Biochemist: The target is a serine/threonine protein kinase from Intrasporangiaceae: MNRTRILTVTASAATCLGLAVAGAAPAAASSPVLTFKDSAGHVVAKAWYDDLTDNLCAVSYRDGKTITAQIGPSSGSGISRTVVHSGFGKPRSCTGNLSIPEDKSYWMYVKFASQPSKDTTFYT

The starting nanobody, numbered sequentially like the target, is: QVQLQESGGGLVQAGGSLRLSCAASGSDVSGYIMGWYRQAPGKQREFVAISIDDHSIYAGSVKGRFTISRDNAKNTVYLQMNSLEPEDTAVYYCNVLEGDVHYWGQGTQVTVSA

Here is the predicted structure of the unmutated complex.
């Protein structure tokens, strides 16, 4: 599971990884990051999955504005988890090590306040 | 316990359309994640479309051609499949995720002929 922490930065790809067509670039799948910004371009919340530590995490930088991040296995068989964070100076919310088997495809869904939700897929 | 019943599968020529339905019973599923998965011969089961909150997640191979929707009053989720290709041939399964527990239908066969 030596996916580097190089975010394939596919974060930009809300869902366009489209497909992380596993066959096309299996080794490129890694730790996704989904960010939310205000109208001035400042990051106000983010959620990520850290493949090295098998952690799902989220943080809101705006008090009372909630971010919710969920993952589930693309096959429908495996671990599903949710984290929630609403700011107020609290540390980011993380699941802890989920011990997910290597080379499994997952979907990730993130919603933040009233902004359009985002999703992506990744490999563990 | 949630029971799921799929319908709407069948044989269709490439370029055609089908609409799958999945009726849930035993519990109100309006607050749960619902979705469609498929398994082609010799392949692992993979998601097709997932409905979560007011958001839909699609596998890239079906994006733009398939649409998931739900009717909470009927406790039912649908999959509209347009522009079908032979590669869409599979058994299609309905799924409900309640917490960490998946509930599955028995599947409905979709066969797309060239």
């Amino acid at each position: 599971m030596n996916r580097t922490r190089i975010l394939t930065v596919t974060a930009s790809a809300a869902t366009c990884l489209g497909l992380a067509v596993a066959g096309a670039a299996p080794a490129a799948a890694s730790s996704p990051v989904l960010t939310f910004k205000d109208s001035a371009g400042h990051v106000v919340a983010k959620a990520w999955y850290d493949d090295l530590t098998d952690n799902l995490c989220a943080v809101s930088y705006r008090d009372g504005k909630t971010i919710t991040a969920q993952i589930g296995p693309s096959s429908g068989s495996g671990i599903s988890r949710t984290v929630v964070h609403s700011g107020f100076g609290k540390p980011r919310s993380c699941t802890g090590n989920l011990s997910i088997p290597e080379d499994k495809s997952y979907w990730m869904y993130v919603k933040f306040a009233s902004q359009p939700s985002k999703d992506t897929t990744f490999y563990t | 316990q949630v029971q799921l019943q799929e319908s709407g599968g069948g044989l269709v020529q490439a370029g055609g359309s089908l609409r799958l339905s999945c009726a849930a019973s035993g519990s109100d599923v309006s607050g749960y994640i619902m979705g469609w998965y498929r398994q082609a011969p010799g392949k692992q089961r993979e998601f097709v479309a997932i409905s979560i909150d007011d958001h839909s997640i699609y596998a890239g191979s079906v994006k733009g051609r398939f649409t998931i929707s739900r009717d909470n009053a009927k406790n039912t989720v649908y999959l509209q499949m347009n522009s079908l290709e032979p590669e869409d041939t599979a058994v299609y399964y309905c799924n409900v995720l309640e917490g960490d527990v998946h509930y599955w239908g028995q599947g409905t066969q979709v066969t797309v002929s060239a």

Structural biologist: All structures and shifts in binding here are computed predictions, unconfirmed by measurement.

Biochemist: Binder L97, in CDR3, grazes target S80 and W107. How does L97F change affinity?

Structural biologist: Predicted affinity stays about the same, so the starting design remains the incumbent. Phenylalanine rests more fully against both residues, with no apparent benefit.

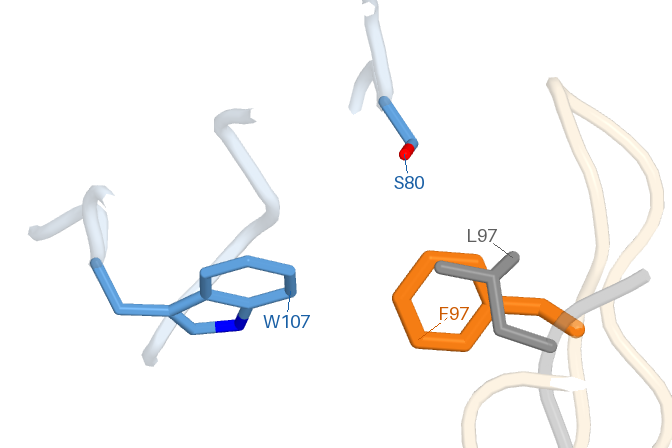
L97F beside target S80 and W107, with the old side chain gray, the new one orange and target residues blue. Here and below, any dashes link polar atoms that lie close in one sampled model; only those that persist from model to model count as bonds in the text.

Biochemist: Binder I50, in CDR2, lies against target W107, and D100, in CDR3, forms a salt bridge with target R81. True or false: I50L+D100R weakens binding.

Structural biologist: True, it is predicted to weaken. Leucine keeps the tryptophan contact and binder L97 settles against target S80, but arginine puts a positive charge beside target R81. Repulsion is the likely cost, though neither change is isolated.

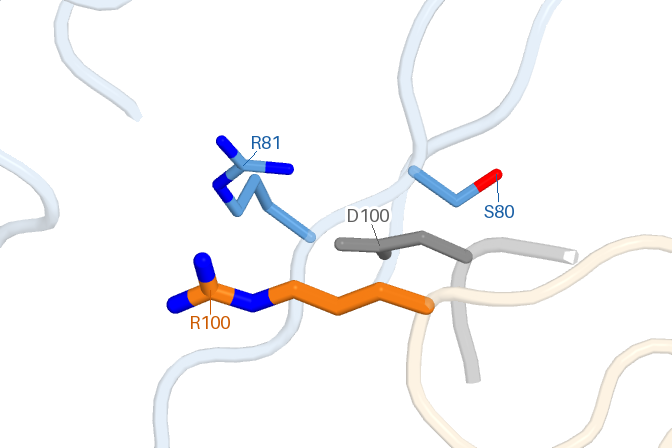
D100R with target S80 and R81.

Biochemist: Tell me if I50Y, at that same contact with target W107, compromises binding.

Structural biologist: Yes, severely, in the prediction. No reliable bound arrangement emerges, so I can only suggest that tyrosine is too bulky here.

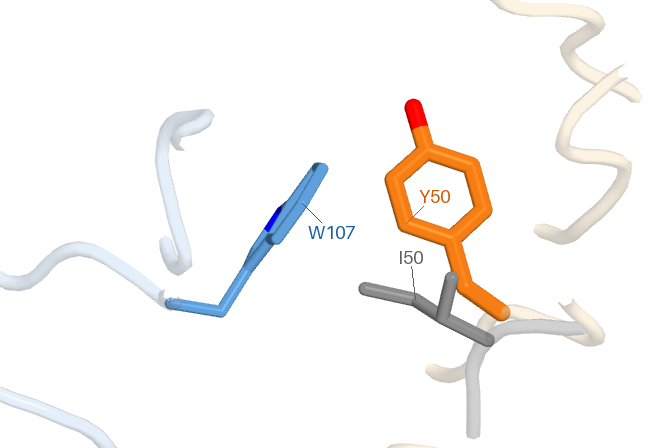
I50Y with target W107.

Biochemist: Binder I57, in CDR2, touches target W107 and D119. How would binding shift with I57S?

Structural biologist: It is expected to weaken greatly, and the binder's placement becomes uncertain. Small, polar serine probably cannot supply the nonpolar surface that covers the tryptophan.

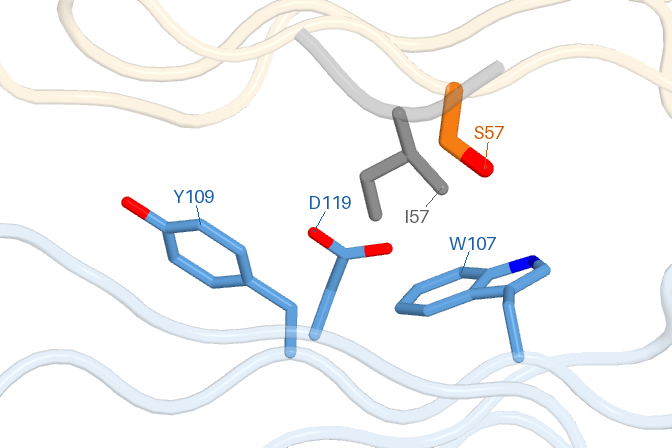
I57S with target W107, Y109 and D119.

Biochemist: I57L+L97N alters that position along with the light contact on target S80 and W107. How does it change affinity?

Structural biologist: Computed affinity falls sharply. There is no dependable complex to inspect; leucine's different branching, asparagine's polarity or both could be responsible.

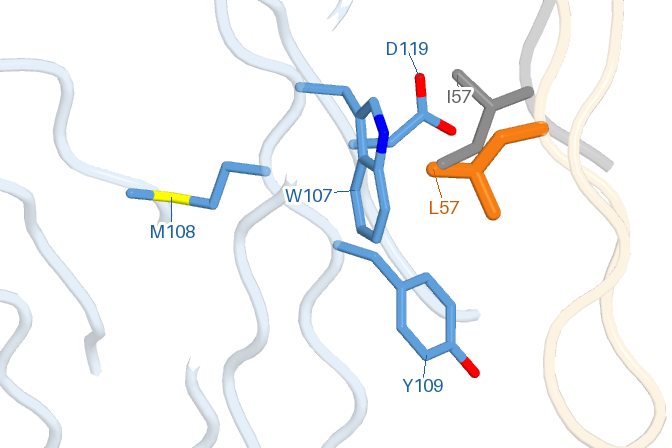
I57L with target W107, M108, Y109 and D119.

Biochemist: Binder I33, in CDR1, sits against target W107, which binder L97 only brushes. True or false: I33S+L97T makes a weaker binder.

Structural biologist: True, as modelled. Serine trades the tryptophan contact for a hydrogen bond to target Q70, while threonine skims target Q70 and S80. The binder shifts, and its framework F47 loses a backbone hydrogen bond with target S74. That rearrangement may be the cost, but I can't assign it to either change.

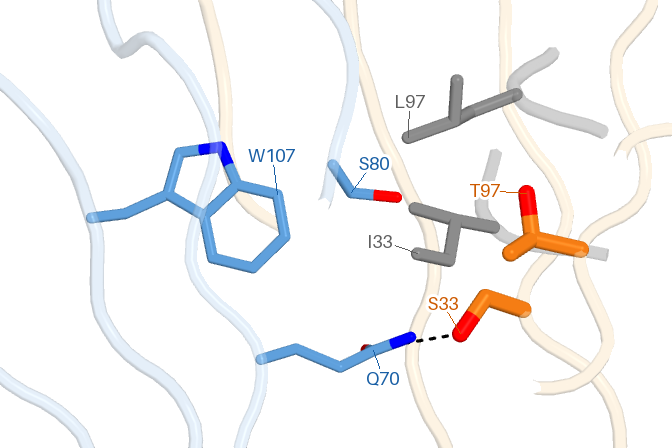
I33S+L97T with target Q70, S80 and W107.

Biochemist: Binder H55, in CDR2, touches target Y109 and S117 and hydrogen-bonds to target D119. Tell me if H55R compromises binding.

Structural biologist: Yes, predicted binding suffers badly. Arginine might seem a natural partner for aspartate, but no convincing complex forms. Perhaps this spot needs a ring more than a flexible, charged chain.

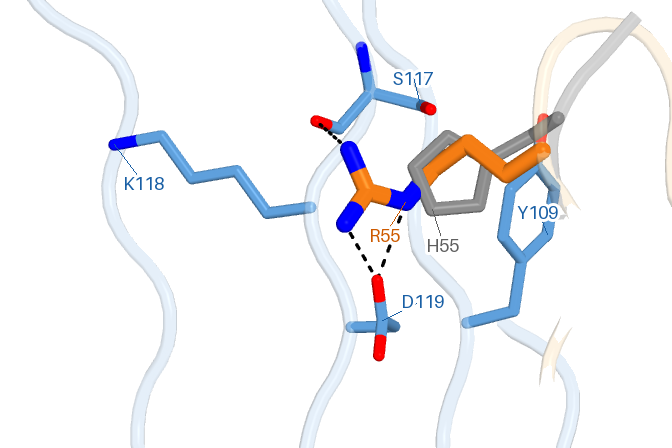
H55R with target Y109, S117, K118 and D119.

Biochemist: Binder I52, also in CDR2, leans on target Y109. How would binding shift with I52Y?

Structural biologist: The prediction is much weaker binding, with no trustworthy placement. The larger ring may not fit against the target's strands.

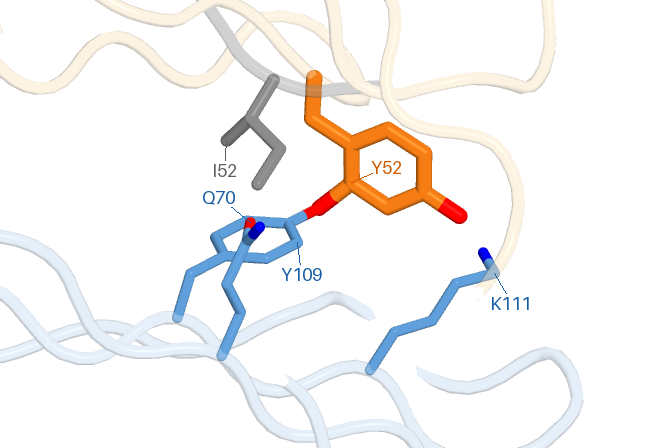
I52Y with target Q70, Y109 and K111.

Biochemist: How does D100W, replacing the salt-bridge partner of target R81, change affinity?

Structural biologist: It lowers the expected affinity. Tryptophan hardly reaches that arginine, and binder H102 loses its hydrogen bond to the backbone of target G76. New contacts with target S80 and P73 apparently fail to repay the lost polar interactions.

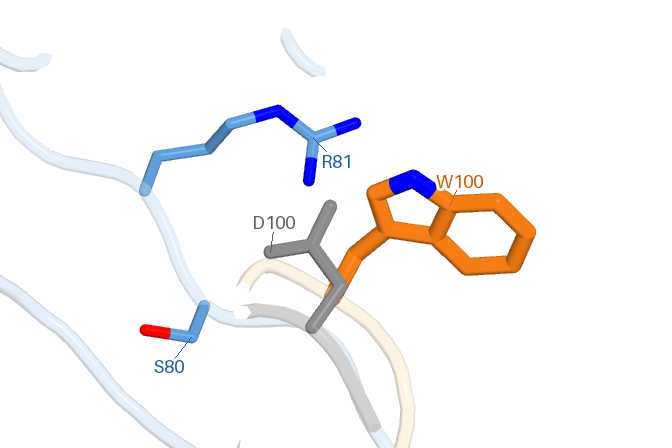
D100W with target S80 and R81.

Biochemist: Back to the isoleucine against target Y109. True or false: I52N weakens binding.

Structural biologist: True, and the predicted loss is large. The bound geometry is unresolved, but asparagine is close to isoleucine in size, which suggests that nonpolar character or shape matters here.

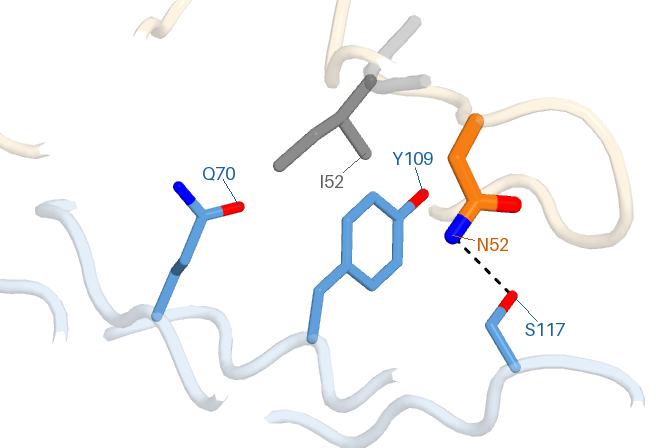
I52N with target Q70, Y109 and S117.

Biochemist: Binder I33 and I57 both touch target W107, and the latter also meets target D119. Tell me if I33L+I57M compromises binding.

Structural biologist: It doesn't; predicted binding strengthens, and this variant becomes the incumbent. Leucine stays on the tryptophan, while methionine keeps both contacts and adds target Y109. In the binder's framework, Y37 gains a hydrogen bond to target W107 and R45 a backbone bond with target G76, although some packing is lost. Flexible methionine may follow the aromatic surface better, but the credit belongs to the pair.

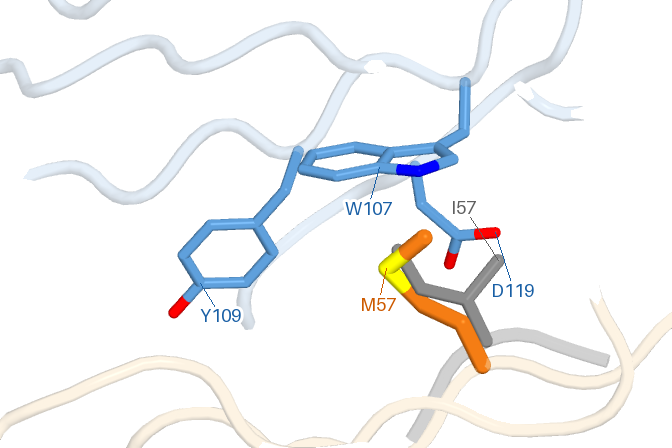
I57M with target W107, Y109 and D119.

Biochemist: In this incumbent, H55 still touches target Y109 and S117 and bonds to target D119. How would binding shift with H55Y?

Structural biologist: It is predicted to strengthen, so the change is carried forward. Tyrosine preserves those contacts, reaches target K118 and hydrogen-bonds to both the side chain and backbone of target D119. A longer ring with a hydroxyl tip seems to suit this partly polar patch, despite hydrogen bonds lost elsewhere.

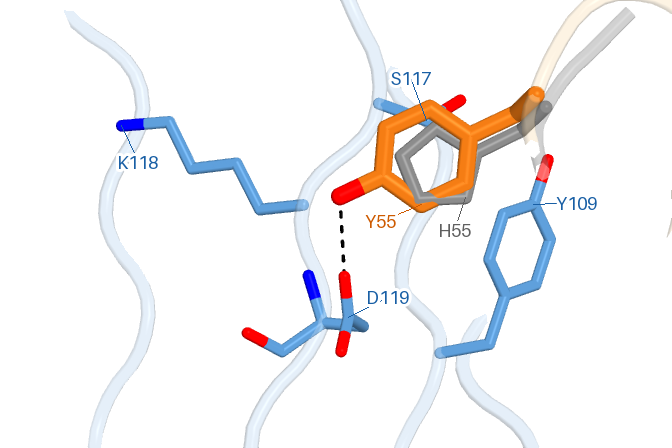
H55Y with target Y109, S117, K118 and D119.

Biochemist: Binder L33 now contacts target Q70, W107 and Y109. How does L33G change affinity?

Structural biologist: It raises the computed affinity, giving a new incumbent. Glycine makes no lasting contact itself. However, binder I52 reaches target W107 as binder I50 leaves it, and binder Y37 and D53 regain hydrogen bonds to target P73 and Y109, respectively. Binder Y55 gives up its bond to the target backbone. Removing the side chain may let neighbouring residues settle better overall.

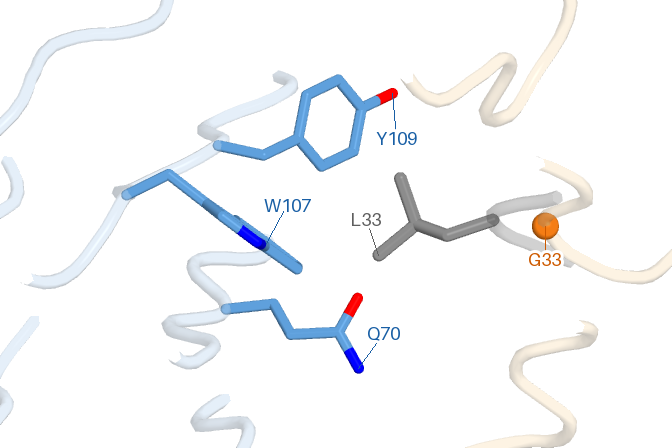
L33G with target Q70, W107 and Y109.

Biochemist: Besides bonding to target Y109, binder D53 in CDR2 forms a salt bridge with target K111. True or false: D53R weakens binding.

Structural biologist: True, modelled binding is far weaker, and the binder cannot be placed reliably. Reversing the charge presumably turns attraction to the lysine into repulsion.

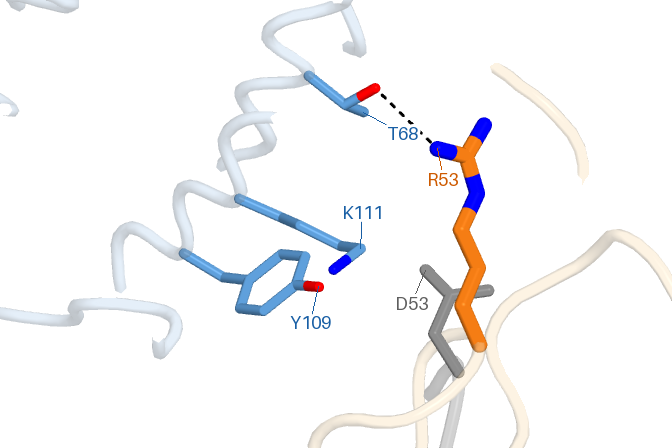
D53R with target T68, Y109 and K111.

Biochemist: D53E+Y55W changes that aspartate and the tyrosine lying across target Y109, S117, K118 and D119. Tell me if it compromises binding.

Structural biologist: Yes, heavily, by prediction. Glutamate retains the salt bridge but loses target Y109. Tryptophan still bonds to target D119, but exchanges target S117 and K118 for W107. The binder moves, and its Y37 loses its hydrogen bonds. Either larger side chain, or both, may push the interface out of register.

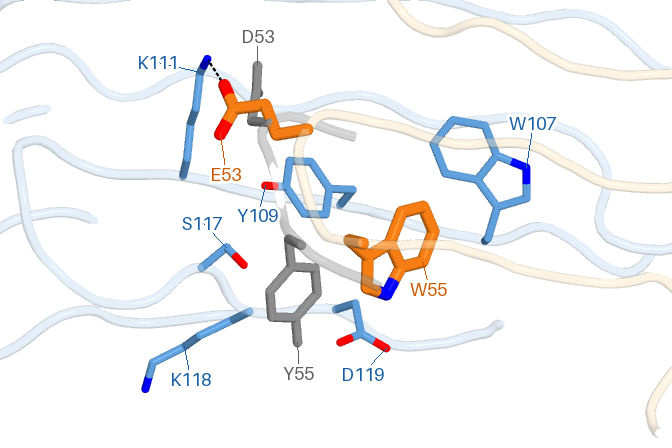
D53E+Y55W with target W107, Y109, K111, S117, K118 and D119.

Biochemist: Binder I52 now spans target W107 and Y109, and binder L97 also rests on that tryptophan. How would binding shift with I52V+L97F?

Structural biologist: It is expected to weaken greatly, so the incumbent stands. No well-defined complex explains why. L97F alone is roughly neutral in the starting design, which casts suspicion on the shorter valine, but the surroundings now differ.

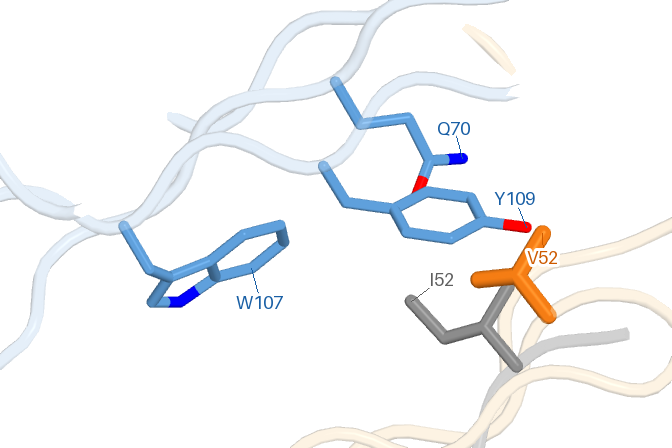
I52V with target Q70, W107 and Y109.

Biochemist: Which design is best overall?

Structural biologist: The one carrying I33G+H55Y+I57M relative to the start. It is predicted to bind far better, with a confidently modelled interface: QVQLQESGGGLVQAGGSLRLSCAASGSDVSGYGMGWYRQAPGKQREFVAISIDDYSMYAGSVKGRFTISRDNAKNTVYLQMNSLEPEDTAVYYCNVLEGDVHYWGQGTQVTVSA

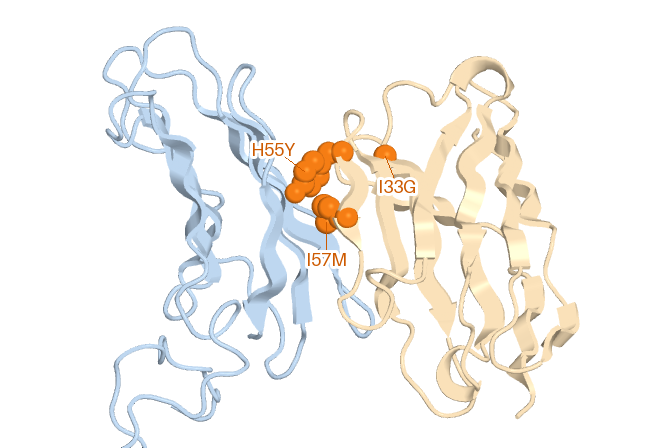
The whole final complex, with the target pale blue, the binder pale orange and side chains that differ from the start as orange spheres.

Biochemist: What does this target want from a binder?

Structural biologist: The predictions favor a closely fitted CDR2 over target W107 and Y109. On the binder, that means nonpolar isoleucine at 52, a short acidic aspartate at 53 for target K111 and Y109, and tyrosine at 55 to bond with target D119. Methionine at 57 covers both rings, though its benefit is never isolated, and glycine at 33 does better than leucine.

They also favor keeping binder D100, which starts as a salt-bridge partner for target R81 and ends up resting against it while hydrogen-bonding to target Q70 and T82. Binder framework residues Y37, Q44, R45 and F47 hold the target stretch from P73 to G76, although no variant tests them.

The predictions disfavor arginine at binder positions 53 and 55, replacing the aspartate at 100 with tryptophan or probably arginine, tyrosine at 50 or 52, and small polar residues at 52 or 57. Added contact alone need not help, as L97F shows; what seems to count is how each side chain lets its neighbours fit.